The target is a beta-lactamase-inhibitor-like PepSY-like domain-containing protein from Prevotellaceae.

Target sequence: MKKIVLSIGLITLASYSFAQENRPFKGYYENEEYKVYLKFNFYDNNLTVPGQEIFGKLPGFLGDKLDGRKWLISDAKIINNKEADVSMINDVGSEDLKAKIQLLNDSTLRLKQVEGSVLKIARSGKWVRIPKILEFRPHK

Starting minibinder: SIEDFLSEEDIRILQRLLEILERILKENGYDSEEYDDDNDDPIVRIIRILIVMIKIIVDRYERRKQQ

Co-folded model of the target and the binder:
Amino acid sequence: MKKIVLSIGLITLASYSFAQENRPFKGYYENEEYKVYLKFNFYDNNLTVPGQEIFGKLPGFLGDKLDGRKWLISDAKIINNKEADVSMINDVGSEDLKAKIQLLNDSTLRLKQVEGSVLKIARSGKWVRIPKILEFRPHK
Amino acid sequence: SIEDFLSEEDIRILQRLLEILERILKENGYDSEEYDDDNDDPIVRIIRILIVMIKIIVDRYERRKQQ
């Protein structure tokens, strides 16, 4: 009896862990150096951007811990379990770009800007450019 | 979604409107490269919202067409 209950519990936990892995393009990631974060769900495209609710539900956004500006993910295409292509527009419409989101391993997301504008964030009344390649870690 | 009901011609019209709206902002001194956006004029805010919405619609239409 106790061995059977333990086995069912372990199978249930393993199944839960495997199910979580099947949706790798739903997440919340941060970069500490620039104080920015990515929230996204490329399966349901169901994120409402704080302060930009007029644009409805989107695949995701890049937010800033130090400023209210957002970059909207207007469209996303999952290429495989490790890579998605995204289009991004800043929240005033002045700039837009194409980027890749790459899941390098269980704890590292790489955002690679590939075409268009340079990703920028506001700092003390000036633009600060985000590097063309920037790595993010899961939000804790 | 609205993009499901749009034709190629509708997209070209939206892209033309986008160009007009962007020109209006540029001619009135609202250039993205230098501007720190703390303002503004309600008309500028409406134009920016329209620009973002048009860009979202166009991006989704183009993605769907590539499938």
């Amino acid at each position: 009896m106790k061995k059977i209950v333990l086995s069912i519990g372990l199978i249930t936990l393993a199944s839960y862990s495997f199910a979580q892995e099947n949706r790798p393009f739903k997440g919340y990631y941060e970069n500490e150096e620039y104080k920015v974060y990515l929230k996204f769900n490329f399966y349901d495209n169901n994120l409402t951007v704080p302060g930009q609710e007029i644009f409805g539900k989107l695949p995701g956004f890049l937010g800033d811990k130090l400023d209210g500006r957002k970059w909207l993910i207007s469209d996303a295409k999952i290429i495989n379990n490790k890579e998605a292509d995204v289009s991004m527009i800043n929240d005033v419409g002045s700039e837009d770009l194409k980027a890749k989101i790459q899941l390098l391993n269980d704890s590292t997301l790489r955002l690679k800007q590939v075409e268009g504008s340079v990703l920028k964030i506001a700092r003390s009344g000036k633009w600060v450019r985000i590097p063309k390649i920037l790595e993010f870690r899961p939000h804790k | 979604s609205i993009e499901d009901f749009l034709s190629e011609e509708d997209i070209r019209i939206l892209q033309r409107l986008l160009e007009i709206l962007e020109r209006i902002l540029k001619e009135n001194g609202y250039d993205s490269e230098e501007y720190d956006d703390d303002n503004d004029d309600p008309i500028v805010r409406i134009i920016r919202i329209l620009i973002v919405m048009i860009k979202i619609i166009v991006d989704r239409y183009e993605r769907r067409k590539q499938q």

Nothing was measured in a lab: both the structures and the outcomes were computed.

## Candidate 1

Against the starting design, the variant with V52Y, I56L and R60I, all in the binder's second helix, lost heavily on predicted affinity. Val52 had rested against the target's Phe55 and Val92, and Ile56 against its Phe55, Leu58 and Ser74, while Arg60 had hydrogen-bonded to target backbone. No reliable pose emerged, though tyrosine may have overfilled a space suited to valine.

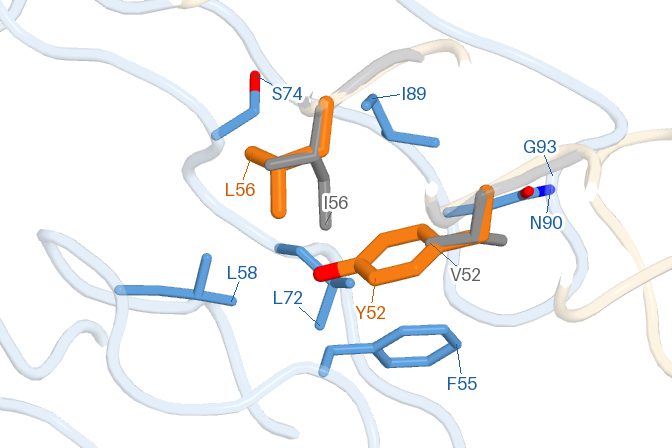
V52Y and I56L overlaid on the earlier pose near the target's Phe55, Leu58 and Ser74, with old side chains gray, new ones orange and target residues blue. Dashes in these pictures mark polar contacts in a single prediction; the description keeps to bonds found in a majority of the models.

## Candidate 2

For the loop replacements Y35F and D36L with helical V52Q, the predicted binding call was much weaker, again without a dependable pose. Tyr35 had only grazed the target's Trp127, and Asp36 had held no contact. I suspected Val52, since polar glutamine would suit its hydrophobic surroundings poorly.

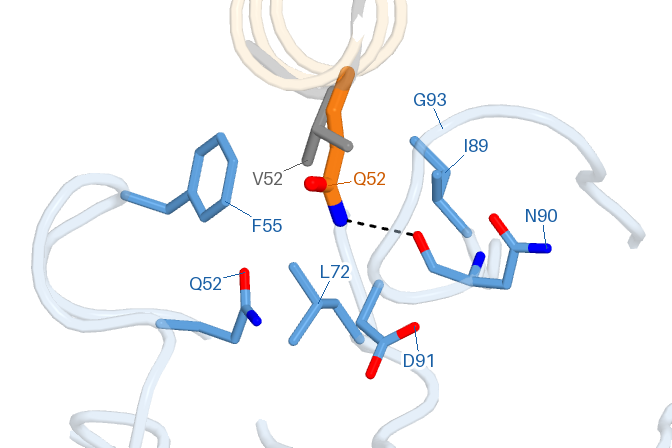
V52Q near the target's Phe55 and Ile89.

## Candidate 3

E33N and Y35F in the loop, with I51L in the helix, appeared to have no effect on predicted binding. Asn33 hydrogen-bonded to the target's Lys120, and Phe35 settled against its Arg69, Ala122 and Gly125 through Trp127. Leu51, like isoleucine, covered target Gly93. The extra contacts brought no net gain, and the starting design remained the working design.

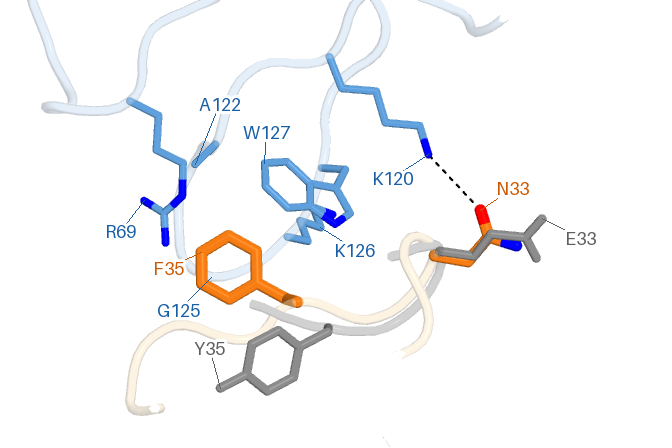
Y35F and E33N with the target's Arg69, Lys120 and Trp127.

## Candidate 4

As a result of D31Y and Y35P in the loop and R48Q in the helix, predicted affinity increased, making this the working design. Tyr31 reached the target's Ser94, which the binder's Ser32 released. Pro35 nestled against target Ala122 and Gly125 through Trp127, and Gln48 kept arginine's contact with target Val92. Proline may have stiffened the loop usefully, but no replacement could be credited alone.

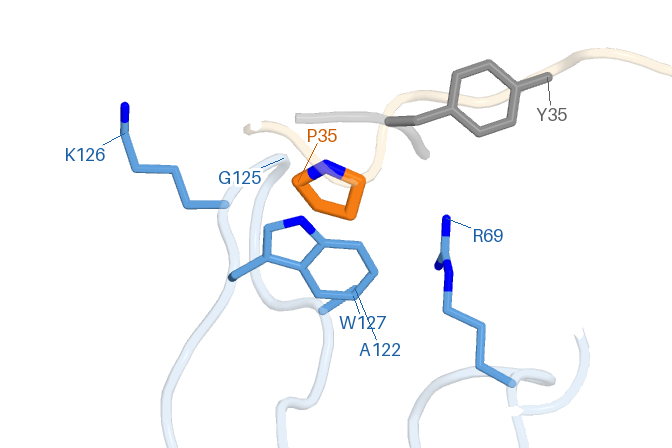
Y35P near the target's Ala122 and Trp127, with the old binder overlaid on the new pose.

## Candidate 5

The helical replacements R45T, Q48Y and I49A brought a decline in predicted affinity from the working design. Arg45 had hydrogen-bonded to the target's Gln52 and Asp91 backbone, whereas the shorter threonine held nothing. Ala49 only brushed target Ile54 and Phe55, which isoleucine had covered, while Tyr48 still met target Val92. Shortening those two side chains probably loosened the helix, which also lost contacts farther along.

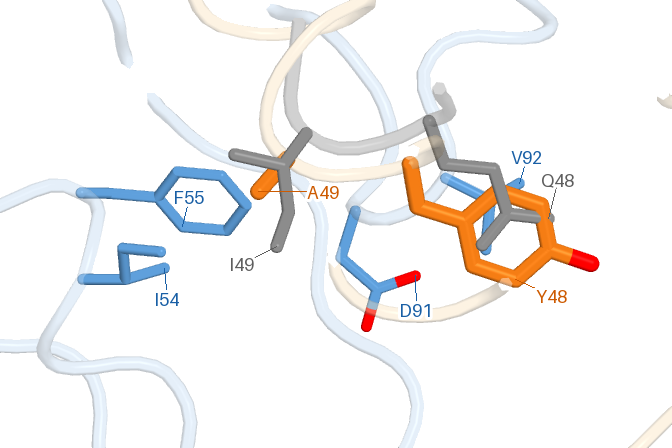
I49A and Q48Y with the target's Ile54, Phe55 and Val92.

## Candidate 6

After F5Y and S32A in loops and I43V in the second helix, predicted binding was essentially unchanged. Binder positions 5 and 43 made no lasting target contact before or after, and Ala32, like serine, merely skimmed the target's Trp127.

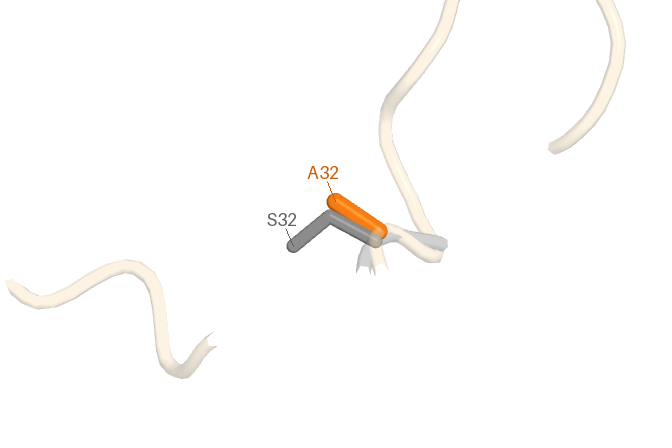
S32A, with no target residue close enough to be drawn.

## Candidate 7

Against the working design, the variant with loop replacements Y31V and S32Q and helical Q48S tied on predicted affinity. Val31 gave up tyrosine's contact with the target's Ser94, suggesting that contact was dispensable. Gln32 stayed peripheral, and even the small Ser48 still reached target Val92.

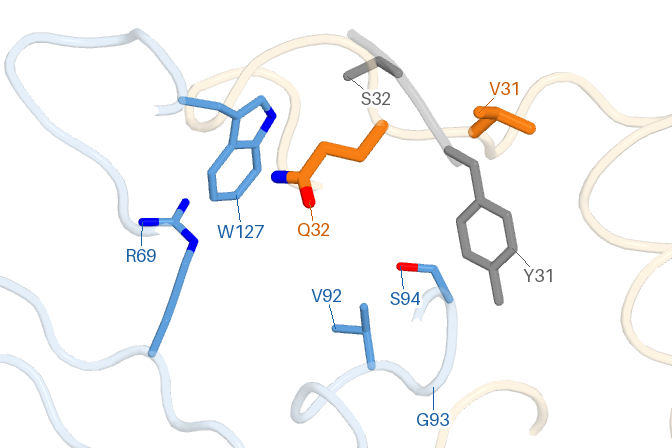
Y31V and S32Q with the target's Arg69, Ser94 and Trp127.

## Candidate 8

For Y31F in the loop, R60K in the helix and Q67S at the C-terminus, the predicted binding call was unchanged. Phe31 kept the contact with the target's Ser94. Lys60 lost arginine's hydrogen bond to the target's Ser74 backbone and its packing against Asp75, so neither seemed essential. Position 67 remained marginal.

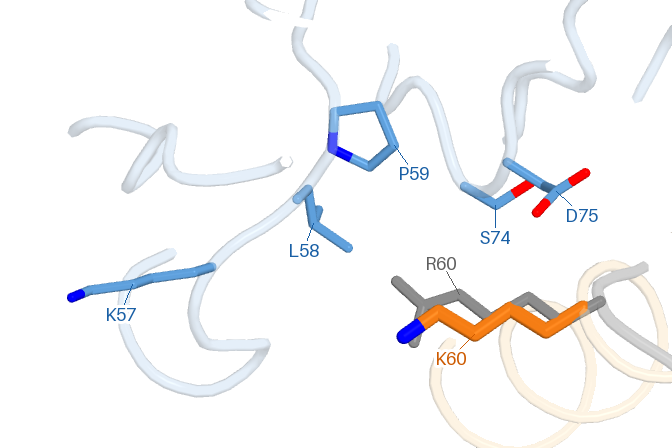
R60K near the target's Ser74 and Asp75.

## Candidate 9

S32A in the loop, with D59N and R64K in the helix, appeared to improve predicted binding, and all three entered the working design. Asn59 kept aspartate's hydrogen bond to the target's Ser74 but lost its salt bridge with Lys98. The binder's Arg63 gained a hydrogen bond to target Ser87, and its Ile56 regained contact with target Phe55. Ala32 had been neutral earlier and Lys64 held no contact, so I leaned toward Asn59, perhaps because it removed negative charge near the target's Asp75.

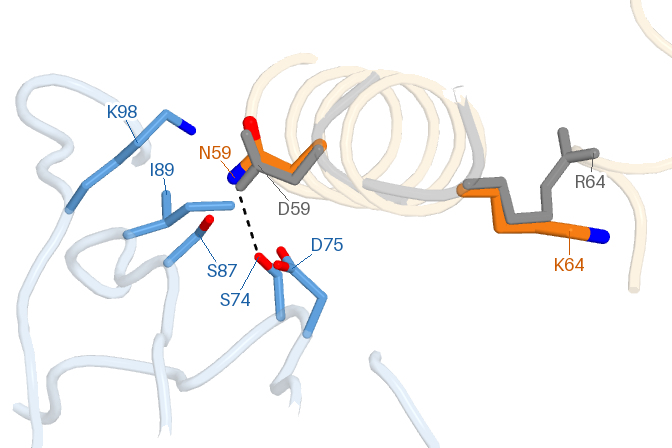
D59N and R64K with the target's Ser74, Asp75, Ser87 and Lys98.

## Candidate 10

With E33D and E34D in the loop and M53Q in the helix, predicted affinity held. Asp33 preserved a hydrogen bond to the target's Trp127, made through the binder's backbone and so needing no particular side chain. Asp34 stayed peripheral. Gln53 kept methionine's contact with target Phe55 but not Ile54, suggesting this position tolerated some polarity.

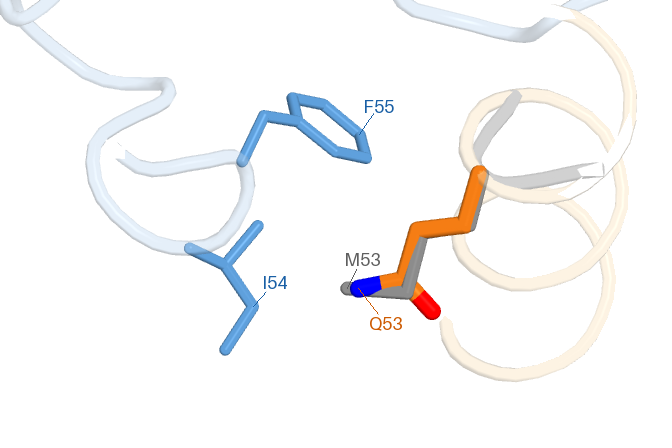
M53Q beside the target's Ile54 and Phe55.

## Candidate 11

The helical replacements R45Y, Q48W and R63H produced a drop in predicted affinity. Tyr45 lost both of arginine's hydrogen bonds, while Trp48 still lay against the target's Val92. His63 hydrogen-bonded to target Asp75 and Ser87 but lacked arginine's salt bridge. As in candidate 5, losing Arg45 was a plausible cause, though both candidates also put an aromatic ring at 48.

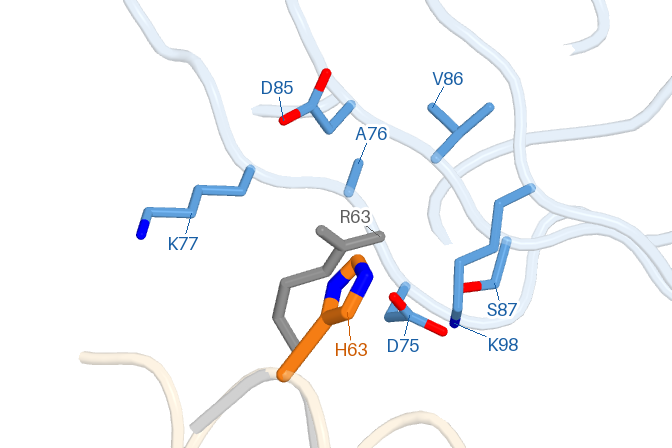
R63H with the target's Asp75, Lys77 and Ser87.

## Candidate 12

After E34D and D37M in the loop and Y61W in the helix, predicted binding stayed about level. Met37 could not keep aspartate's salt bridge to the target's Arg69, which apparently contributed little. Asp34 remained at the fringe, and neither aromatic at 61 engaged the target.

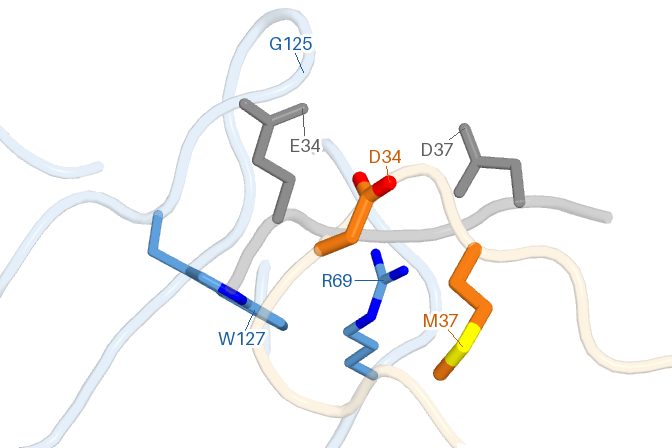
E34D and D37M with the target's Arg69 and Trp127.

## Candidate 13

The variant with Y30F, E34D and D36N, all in the loop, matched the working design on predicted affinity. Asn36 moved against the target's Gly125, where aspartate had only grazed Arg69, while the binder's Pro35 lost target Ala122. Positions 30 and 34 still contributed little contact.

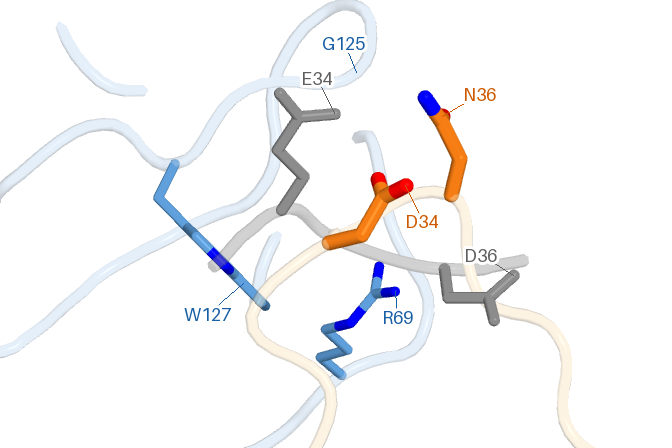
D36N and E34D with the target's Arg69, Gly125 and Trp127.

## Candidate 14

For Y31K in the loop, R63H in the helix and Q66K in the tail, the predicted binding call was about the same. Neither lysine held the target. His63 leaned on the target's Asp75 and Lys77 without arginine's salt bridge or hydrogen bond. That tolerance pointed to positions 45 and 48 as the likelier trouble in candidate 11.

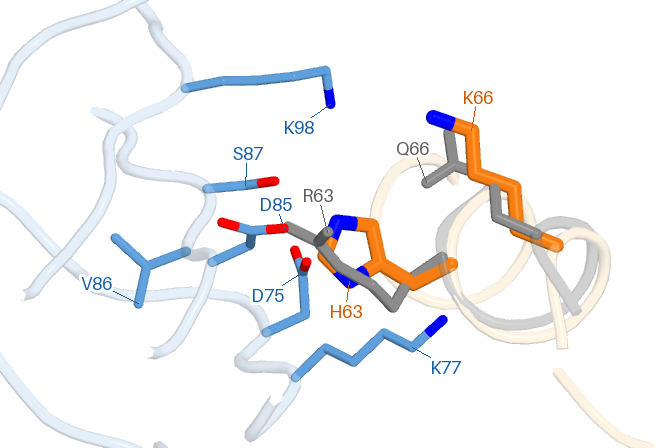
R63H and Q66K with the target's Asp75 and Lys77.

## Candidate 15

M53H, I56R and R63K, all helical, appeared to impair predicted binding severely, leaving no trustworthy pose. Met53 and Ile56 had both lain against the target's Phe55. Since positions 53 and 63 had accepted other replacements, I suspected Arg56, a long, charged side chain at a hydrophobic contact, though it was never tried alone.

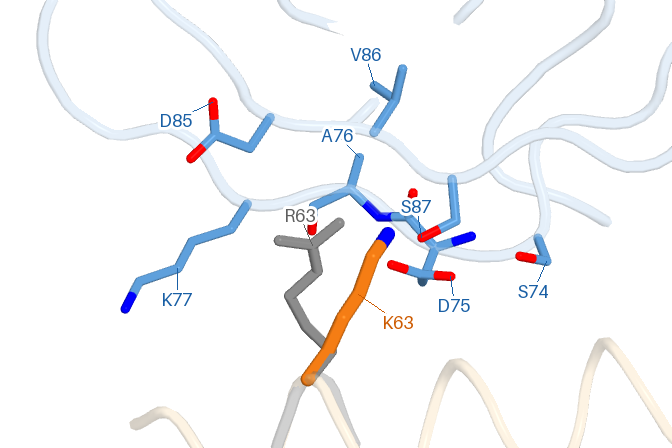
R63K overlaid on the earlier pose near the target's Asp75 and Lys77.

## Candidate 16

With Y31I in the loop and M53Q and R63E in the helix, predicted affinity held steady. Ile31 lost the target's Ser94, and Gln53 again kept only target Phe55. Glu63 still touched target Asp75 despite their like charges, further suggesting that arginine's salt bridge was optional.

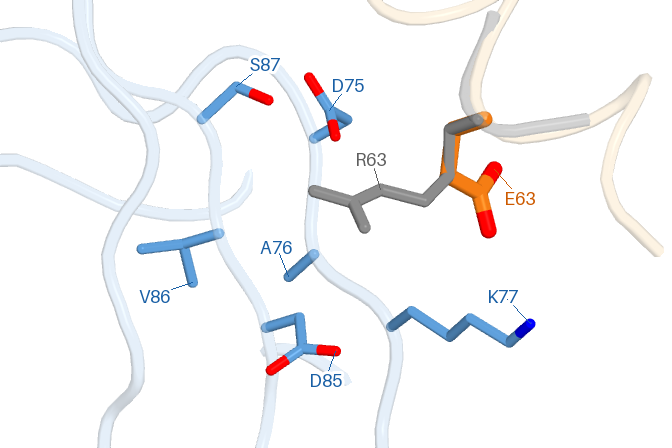
R63E with the target's Asp75, Lys77 and Asp85.

## Candidate 17

D36Y and D37Y in the loop, with helical Q48M, gave no departure from the working design's predicted affinity. The Tyr36 backbone hydrogen-bonded to the target's Arg69, and Tyr37 traded aspartate's salt bridge for a hydrogen bond to target Asp67 and contact with Ala122. Met48 retained target Val92. The added contacts did not explain the flat result.

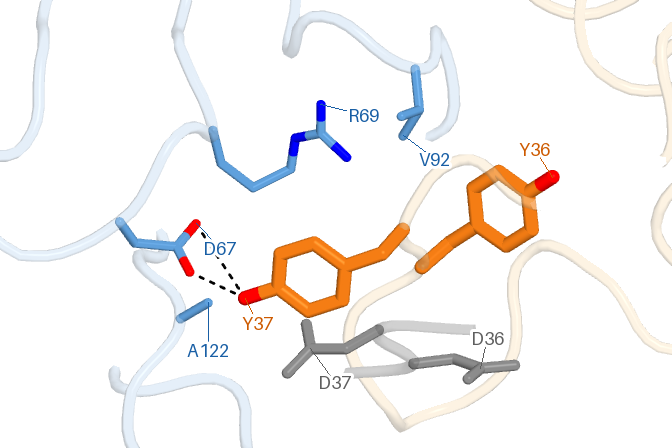
D37Y and D36Y near the target's Asp67, Arg69 and Ala122, with the old binder overlaid on the new pose.

## Candidate 18

After A32Y, E33V and E34L in the loop, predicted binding was effectively unchanged. Tyr32 reached far beyond alanine, hydrogen-bonding to the target's Arg69 and meeting its Val92 and Trp127, but the binder's Tyr31 lost target Ser94, perhaps offsetting this. Val33 kept the backbone hydrogen bond, and Leu34 stayed peripheral.

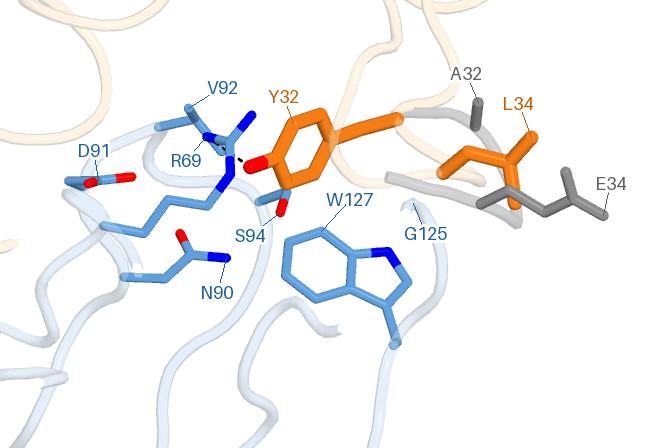
A32Y and E34L with the target's Arg69, Val92 and Trp127.

## The final design

Candidate 9 was the best overall, carrying D31Y, S32A, Y35P, R48Q, D59N and R64K. It had a confidently modelled interface and was predicted to bind far better than the start.

Final sequence: SIEDFLSEEDIRILQRLLEILERILKENGYYAEEPDDDNDDPIVRIIQILIVMIKIIVNRYERKKQQ

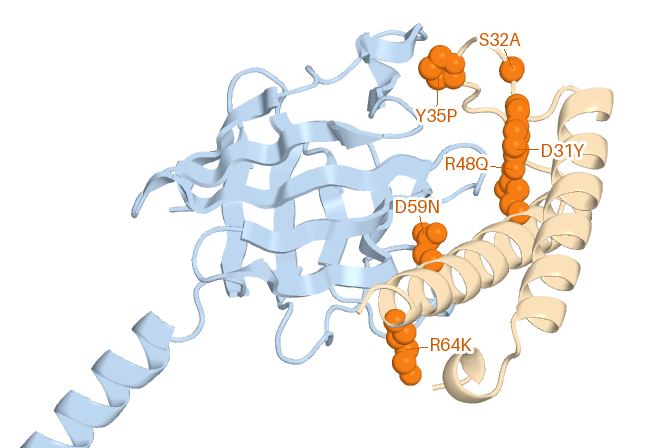
The whole final complex, with the target pale blue, the binder pale orange and side chains that differ from the start as orange spheres.

The predictions favored a binder whose second helix laid aliphatic side chains, Ile49, Val52 and Ile56, over the target's hydrophobic patch of Ile54, Phe55 and Val92. Around these, they favored the long hydrogen-bond donor Arg45 reaching target Gln52 and Asp91, and neutral, polar Asn59 at target Ser74. The binder's Lys55, never varied, formed a salt bridge with target Asp96. In the loop, compact Pro35 against target Trp127 belonged to the favored combination, while binder positions 31 to 34, 36, 37 and 63 tolerated varied side chains.

With the caveat that replacements always came in threes, the predictions argued against bulk or polarity at binder position 52, reshaping or charging 56, shrinking 49, and giving up Arg45, particularly alongside an aromatic at 48.